The target is a DUF3024 domain-containing protein from Paenibacillus, and the binder is a designed miniprotein of 81 residues.

Target sequence: MDDFTKKRIQKIMNNYTENALPEHIKSQIKVGYKIRGNNVTLFQERQAFRSDQWVQLPIAQFRLAENVWKVYWQDSKNKWHFVDDIEPSENFEAQLEIVNNGHNGVFMLY

Starting binder sequence: MSLEELEEELSELYEELSELVEDNPDSISDYSYAKYERLSNRYQNFAKLYKQGKFKYPIYAENRVDKMEDLIARMEEEIDQ

Modelled complex:
């Protein structure tokens, strides 16, 4: 994606991930994101059981193609699938809100 | 499978996962434990939405069944070394 779009997405996702979780959860679970090419991946991070390391587990992926954002879910074999009943949209914030609200149990932040 | 059949399967798999973790705490990798914690939360969410009639699409419950089965297999390998 172009630099203007990338910077806009970074601003949205920085604000979202800082504020997404209830305060009582933030000590054990974090939410983060990565941008790679046209893909924005939302992650949950959990503190490892026996170490000071954090384990990243994907939540959702947003893919930009033909000026629209498509929302993807990850299966048990780590493959991404388009969510058929989420309409592609130019509005990234609308897609993020659908994921944030869980989309009938498809997504969970924590 | 129907959502009712999937709920029964998820309940059974979650119980099996929980027993593996409880009985083998030193053999389970940090990665598998993190996956277990997330699947535990997702099972509780499914159970809540299912009771409310709000869990709409069986494919996402089937995916959770698949994730639990894969994690059980992985944990069993970790336990056996």

Every structure and every verdict on binding below was computed, and none was measured at the bench.

### Candidate 1: Y60W/D66W/D70N

Each candidate was built on the parent sequence, meaning the best design so far, which here was the starting design. This one made three changes on the binder's helix 3: Y60W, D66W and D70N. Together they were predicted to be strongly damaging. In the parent sequence, Y60 packed against the target's W73 and V106, D66 made only slight contact with S76, and D70 hydrogen-bonded to S76 and formed a salt bridge with K77. The model could not place the variant reliably, so there are no new contacts to compare. The bulk of two tryptophans and the loss of a negative charge near K77 may each have hurt, but the changes came together and none can be singled out. The parent sequence stayed as it was.

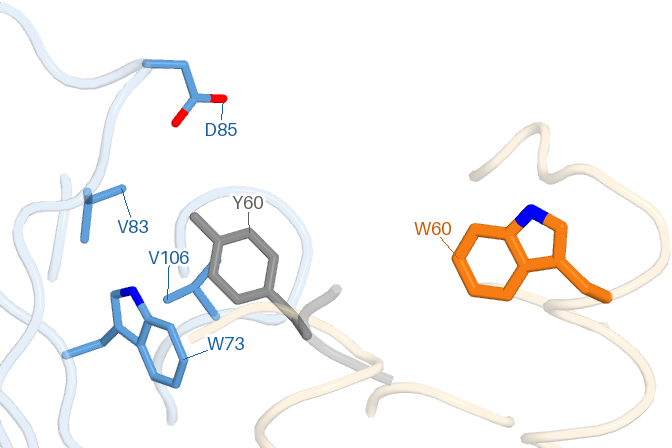
Y60W, with the old side chain in gray, the new one in orange and the target's W73, V83, D85 and V106 in blue; the variant is laid onto the earlier design's pose. These views use one predicted model apiece and draw its polar contacts as dashes; the text follows the consensus of the predictions, so the two can differ.

### Candidate 2: N41P

The single change N41P fell on helix 2 of the binder. Predicted binding was essentially unchanged, and the parent sequence was kept. N41 had packed on the target's Y110 and used its side chain to hydrogen-bond to that residue's backbone; P41 held no steady contact with the target. Nearby, the binder's Y31 shifted its packing from V55 to L57, while D30 and R42 lost their packing on R50 and M108. Proline cannot offer the side-chain hydrogen bond that asparagine can, so that bond probably counts for little in the prediction. The contacts do not show what made up for the losses.

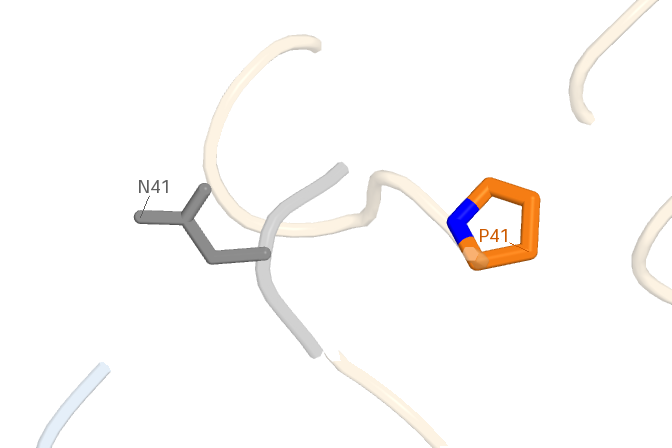
N41P, with the old binder laid onto the new pose; no target residue lies close enough to be drawn.

### Candidate 3: Y31E/R38Q/N63S

Two changes on helix 2, Y31E and R38Q, were combined with N63S on helix 3. By the model, this candidate was about as likely to bind as the parent sequence, which was not replaced. Y31 had packed on the target's V55, and E31 only grazed it. Q38 still packed on Q44 and L57 but gave up the arginine's hydrogen bonds to the backbone of L57 and P58. S63 kept its packing on W73 but lost both the packing on D75 and the hydrogen bond to the backbone of S76. The retained packing may have cushioned the losses, though a gain from one change could also be hiding a cost from another.

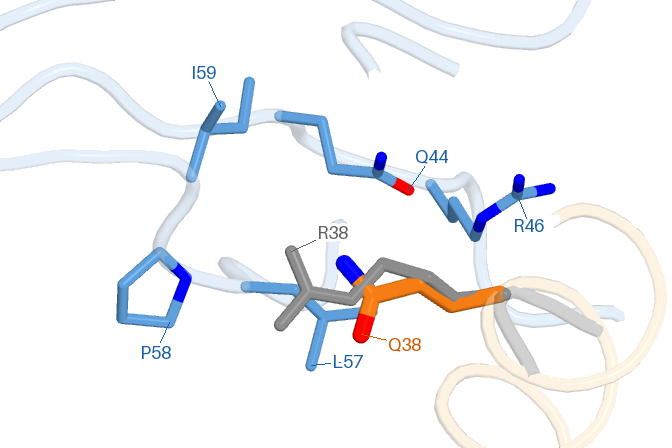
R38Q beside the target's Q44, R46, L57, P58 and I59.

### Candidate 4: D30I/Y57D

D30I lies on helix 2 and Y57D in the loop before helix 3. The pair was expected to hurt binding badly, so the parent sequence was retained. D30 had packed on the target's A48, F49 and R50 and hydrogen-bonded to the backbone of R50, while Y57 had packed on D85 and hydrogen-bonded to it. No trustworthy pose came back for the variant. On charge alone, D57 would face the acidic D85, and I30 would lose a negative charge beside R50. Both are plausible faults, and this candidate cannot separate them.

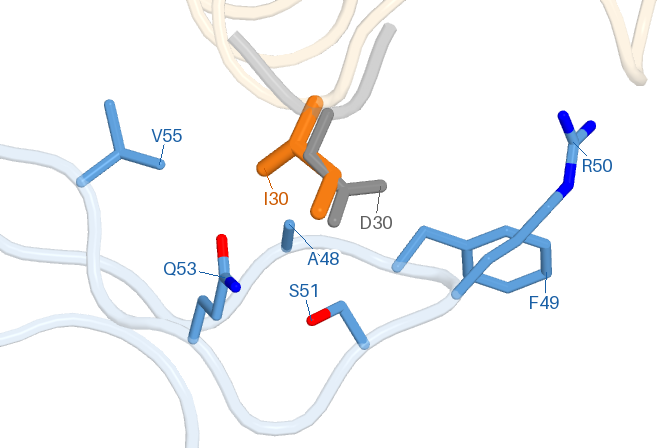
D30I beside the target's A48, F49, R50, S51, Q53 and V55.

### Candidate 5: P25D

P25D altered one residue in the loop that leads into helix 2. It was predicted to be tolerated, with no real gain or loss, and was not carried forward. P25 had met the target's R50 through a hydrogen bond from its own backbone, and D25 made the same kind of bond. Because the backbone makes this contact, the side chain is probably free to vary. The new acid formed no reported salt bridge with R50.

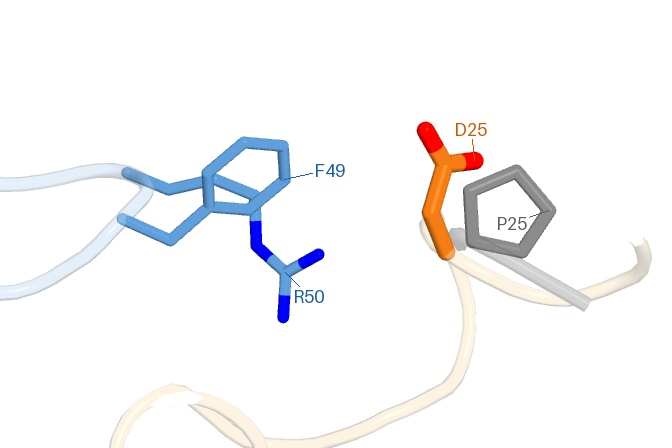
P25D beside the target's F49 and R50.

### Candidate 6: N63Q/K67L

Both changes, N63Q and K67L, were on helix 3. The result was a predicted binder neither better nor poorer than the parent sequence, which remained in place. Q63 kept the packing on the target's W73 but lost N63's packing on D75 and its hydrogen bond to the backbone of S76. L67 still packed on S76 but no longer on D75, and it could not replace the lysine's hydrogen bond to the backbone of Q74. Elsewhere, Y57 exchanged its contacts with D85 for packing on N104, D30 lost its packing on R50, and D70 gained packing on S76. So many losses with no predicted cost are not explained by the contacts.

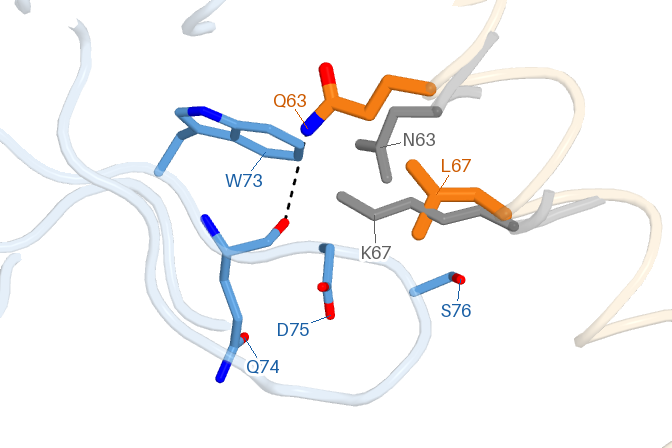
N63Q and K67L beside the target's W73, Q74, D75 and S76.

### Candidate 7: A34Q/F55Y

This candidate joined A34Q on helix 2 to F55Y in the loop before helix 3. It was far less likely to bind, by the model, and was set aside. A34 had packed on the target's R46 and V55, and F55 on G105. The variant had no dependable pose. Glutamine is much larger than alanine and may not fit where A34 sat, but F55Y could equally share the blame.

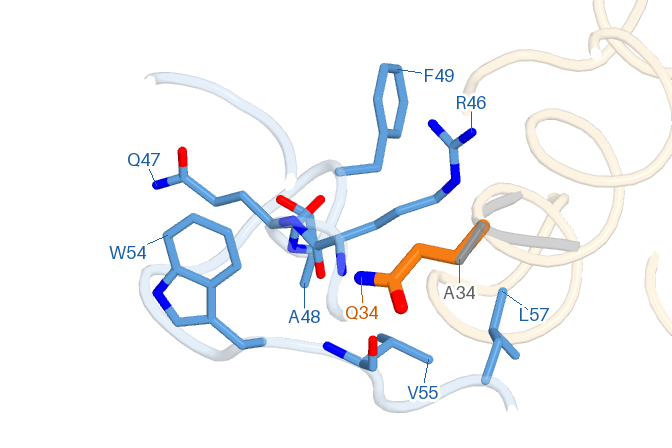
A34Q beside the target's R46, Q47, A48, F49, W54, V55 and L57, with the variant laid onto the earlier design's pose.

### Candidate 8: R42Q/Y60V

R42Q is on helix 2 and Y60V on helix 3. Predicted binding was greatly improved, and this candidate became the new parent sequence. The changed residues themselves touched the target less: Q42 only brushed M108, where R42 had packed, and V60 made slight contact with W73 and V106, where Y60 had packed. Their neighbors gained. L49 now packed on N104, and Y57 packed on V106 and hydrogen-bonded to H103. The smaller valine may have left room for Y57 to settle, although the share owed to R42Q is unknown.

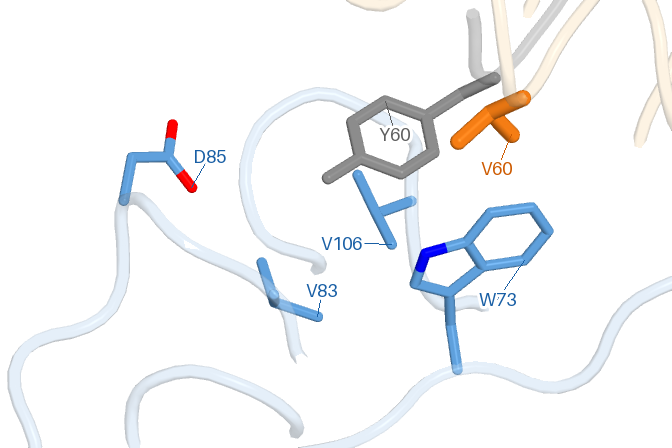
Y60V beside the target's W73, V83, D85 and V106.

### Candidate 9: D26E/Y31E/I59A

Three changes were made to the new parent sequence: D26E in the loop before helix 2, Y31E on helix 2 and I59A on helix 3. The set was predicted to be advantageous, a plain gain, and it became the parent sequence in turn. Contacts at the changed positions thinned. E26 lost D26's slight touch on the target's R50, E31 grazed V55 where Y31 had packed, and A59 grazed W73 where I59 had packed. D30 also lost its salt bridge with R50, but V60 now packed on V106. The smaller A59 may have helped V60 settle there, but the three changes cannot be told apart.

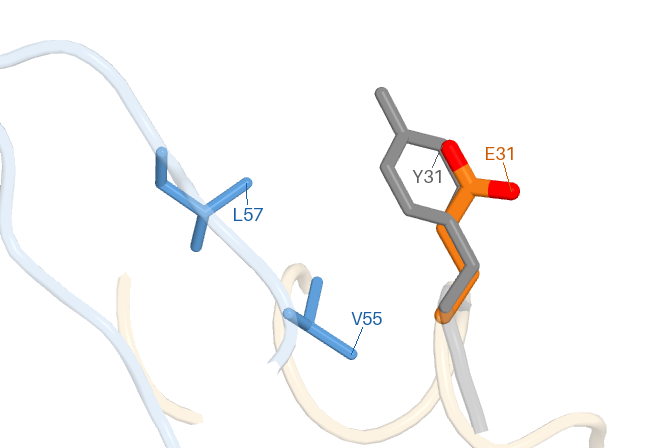
Y31E beside the target's V55 and L57.

### Candidate 10: E31P/K35R

E31P and K35R sit one helical turn apart on helix 2. The model expected them neither to help nor to hurt, and the parent sequence stood. P31 touched the target's V55 as lightly as E31 had. R35 only skimmed L57, on which K35 had packed. Both side chains at position 35 are positively charged, and position 31 had little contact to lose, which may be why the pair was tolerated.

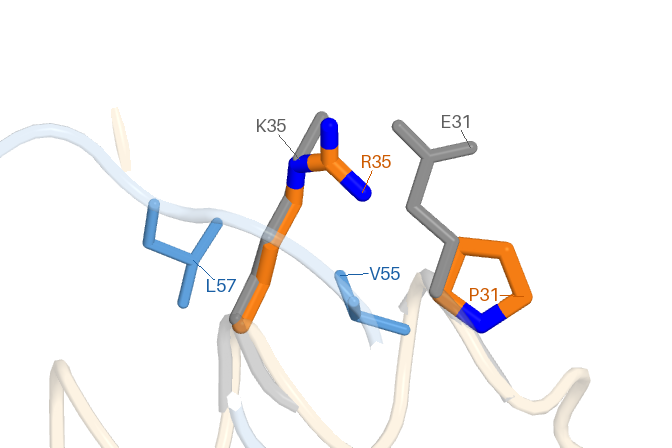
K35R and E31P beside the target's V55 and L57.

### Candidate 11: A34G/F55L/Y57I

A34G on helix 2 was combined with two loop changes, F55L and Y57I. This was a much poorer predicted binder, and none of it was kept. In the parent sequence, A34 packed on the target's R46 and V55, and F55 on G105. Y57 hydrogen-bonded to D85 and H103 and packed on both, as well as on N104 and V106. No reliable pose was found for the variant. Isoleucine has no hydroxyl group with which to replace tyrosine's hydrogen bonds, which is a likely weakness, but the other two changes may also have contributed.

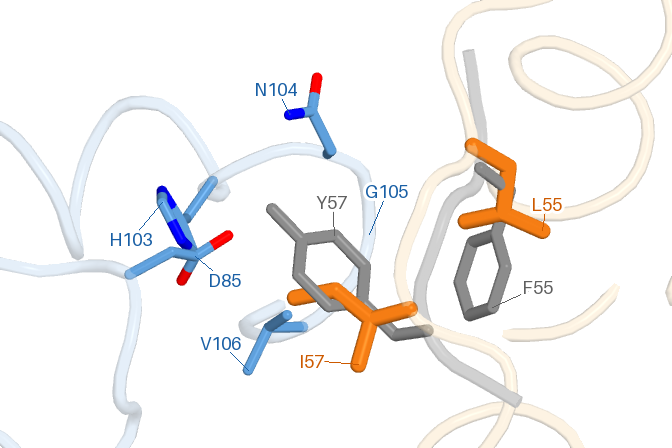
Y57I and F55L beside the target's D85, H103, N104, G105 and V106.

### Candidate 12: S27A/N41S

S27A fell in the loop before helix 2, and N41S on helix 2 itself. Predicted binding did not move appreciably, so the parent sequence was unchanged. Residue 27 had no steady contact with the target before or after. S41 lost N41's packing on Y110 but kept its packing on M108 and its hydrogen bond to the backbone of Y110. Serine is smaller than asparagine but still polar, which probably preserved that bond.

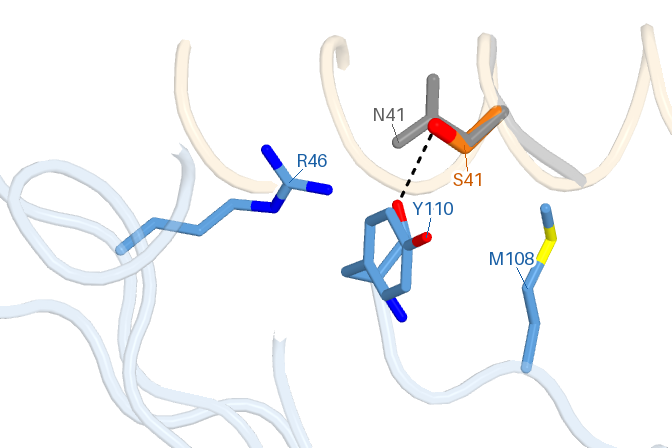
N41S beside the target's R46, M108 and Y110.

### Candidate 13: K35R/R38S/R64Q

K35R and R38S on helix 2 were joined by R64Q on helix 3. They were predicted to be severely damaging as a set, and the parent sequence was retained. R35 still packed on the target's L57. S38, however, only grazed Q44, R46 and L57, and lost R38's hydrogen bond to the backbone of P58. Q64 held no steady contact, where R64 had hydrogen-bonded to the backbone of G105 and V106. N41 also stopped packing on M108. The loss of two long, hydrogen-bonding arginines is the likelier cause, but their shares cannot be divided.

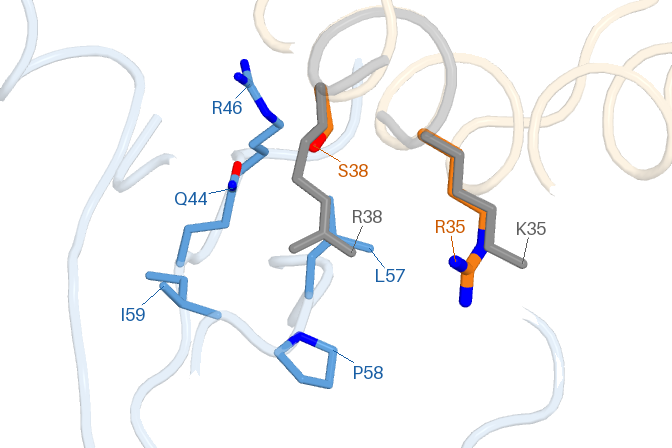
R38S and K35R beside the target's Q44, R46, L57, P58 and I59.

### Candidate 14: E31F/L49Q

Both changes, E31F and L49Q, were on helix 2. The candidate was far less likely to bind, by the model, and was not carried forward. Yet its contacts looked fuller: F31 packed on the target's V55, which E31 had barely reached, and Q49 still packed on N104, as L49 had. D30 also gained packing on F49, and R38 a hydrogen bond to the backbone of L57. The contacts do not explain this result, and the two changes were not tested apart.

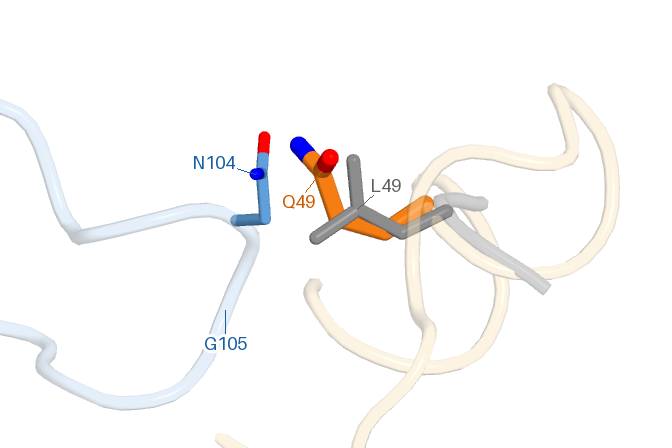
L49Q beside the target's N104 and G105.

### Candidate 15: Y57W

Y57W was a lone change in the loop before helix 3. It was expected to hurt binding severely, and the parent sequence kept its tyrosine. W57 still packed on the target's D85, H103 and V106 and added V83, but it lost the packing on N104 and both of Y57's hydrogen bonds, to D85 and H103. Tryptophan is aromatic but has no hydroxyl group, so packing alone was probably not enough here.

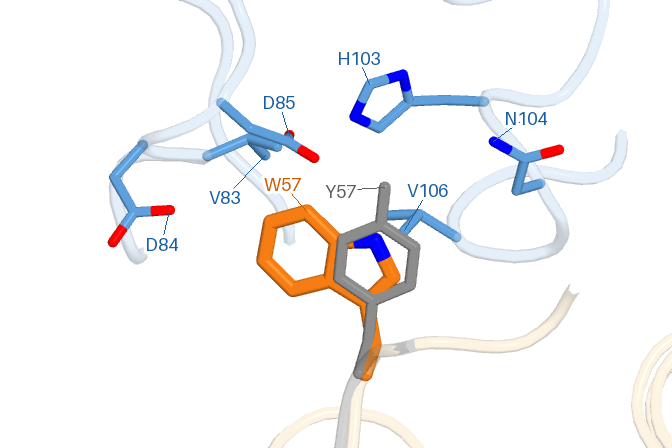
Y57W beside the target's V83, D84, D85, H103, N104 and V106.

### Candidate 16: E37M

E37M, also made alone, was on helix 2. It was predicted to be tolerated, leaving binding about level, and the parent sequence was not replaced. E37 had packed on the target's R46 and formed a salt bridge with it. M37 kept the packing but, being uncharged, lost the salt bridge. That charge pair probably adds little to the prediction overall.

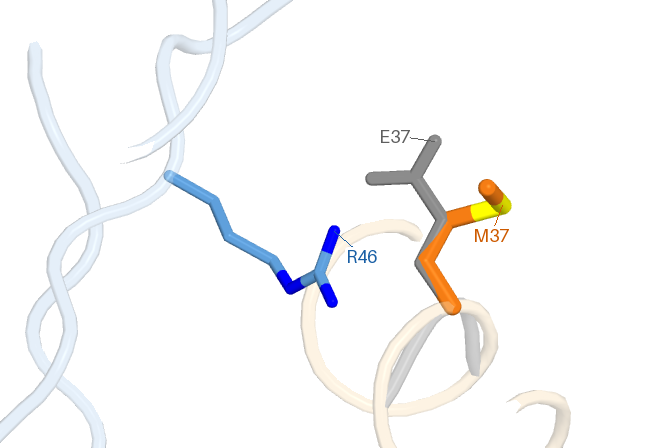
E37M beside the target's R46.

### Candidate 17: N63S

N63S, on helix 3, was this time tested by itself. Predicted binding was much improved, and the candidate became the parent sequence. S63 kept all of N63's contacts: packing on the target's W73 and D75, and the hydrogen bond to the backbone of S76. The one recorded gain was next door, where A59 now packed on W73. A smaller polar side chain may simply fit better here, but so large a gain is not really accounted for by the contacts. The same change had brought no net gain in candidate 3, where it came with two others in the starting design.

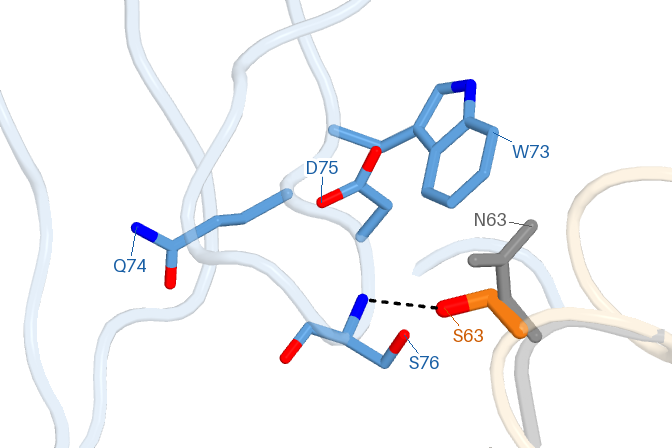
N63S beside the target's W73, Q74, D75 and S76.

### Candidate 18: V60L/D66L

V60L and D66L were both on helix 3. This was a poorer predicted binder, and the parent sequence was kept. L60 packed on the target's W73 and V106 just as V60 had, and L66 touched S76 as slightly as D66 had. The differences lay around them: A59 lost its packing on W73, Y57 on H103 and N41 on M108, while Q42 gained packing on M108 and K67 on D75. Leucine's extra size may have unsettled its neighbors, though D66L could also have contributed.

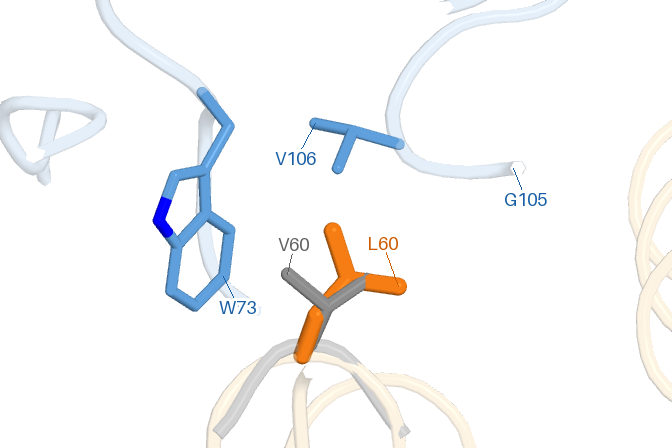
V60L beside the target's W73, G105 and V106.

### Candidate 19: K35M/V60Y/D70L

K35M on helix 2 was combined with V60Y and D70L on helix 3. The set was predicted to be highly damaging, and the parent sequence was retained. Y60 packed on the target's W73 and V106 and even gained a hydrogen bond to the backbone of V106. M35 only skimmed L57, where K35 had packed, and residue 70 made slight contact with S76 either way. Among the neighbors, Y33 gained packing on F49, and R38 a hydrogen bond to the backbone of L57. R64 exchanged its bond to the backbone of G105 for one to Q74, while A59 lost its packing on W73 and N41 on M108. The bulkier Y60 may have displaced A59, but three changes are entangled here.

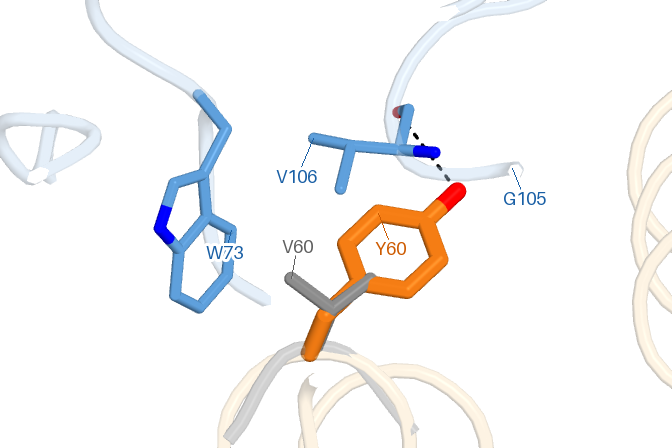
V60Y beside the target's W73, G105 and V106.

### The best design

Candidate 17 was the overall best, and by the model it is far more likely to bind than the starting design. It carries D26E/Y31E/R42Q/I59A/Y60V/N63S.

Final binder sequence: MSLEELEEELSELYEELSELVEDNPESISDESYAKYERLSNQYQNFAKLYKQGKFKYPAVAESRVDKMEDLIARMEEEIDQ

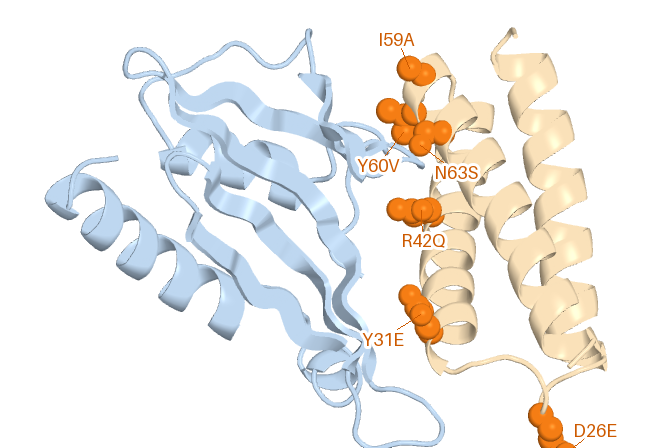
The whole final complex, with the target in pale blue, the binder in pale orange and the side chains that differ from the start as orange spheres.

### What this target wants from a binder

The predictions favor small side chains on helix 3 where it meets the target's W73 and V106. Valine at 60 came in with a large gain, though alongside R42Q, and every candidate with leucine, tyrosine or tryptophan there did worse, always in company. Alanine at 59 also arrived in a favorable set. Serine at 63 has the clearest support, since it brought a large gain alone, but only in the later parent sequence.

Position 57 favors tyrosine, which can both pack and hydrogen-bond around D85 and H103. Tryptophan failed there by itself, and aspartate and isoleucine failed in combinations.

Long, polar arginines look useful at 38 and 64, where they reach the target's backbone. Glutamine at 38 was tolerated in one set, so the case for that arginine is not absolute. Keeping alanine at 34 and phenylalanine at 55 is prudent: each alternative came in a strongly damaging set, but the two positions always changed together. Aspartate at 30 and leucine at 49 also deserve caution, on the evidence of one mixed candidate each.

Other positions look forgiving. Residue 25 meets R50 through its backbone, position 41 accepted proline and serine, and position 37 did not need its charge. Position 31 accepted glutamate and proline, while phenylalanine appeared only in a damaging pair.

Above all, the predictions warn against adding bulk or contacts for their own sake. Several candidates that touched the target more were expected to bind worse, and the strongest gains came with smaller side chains.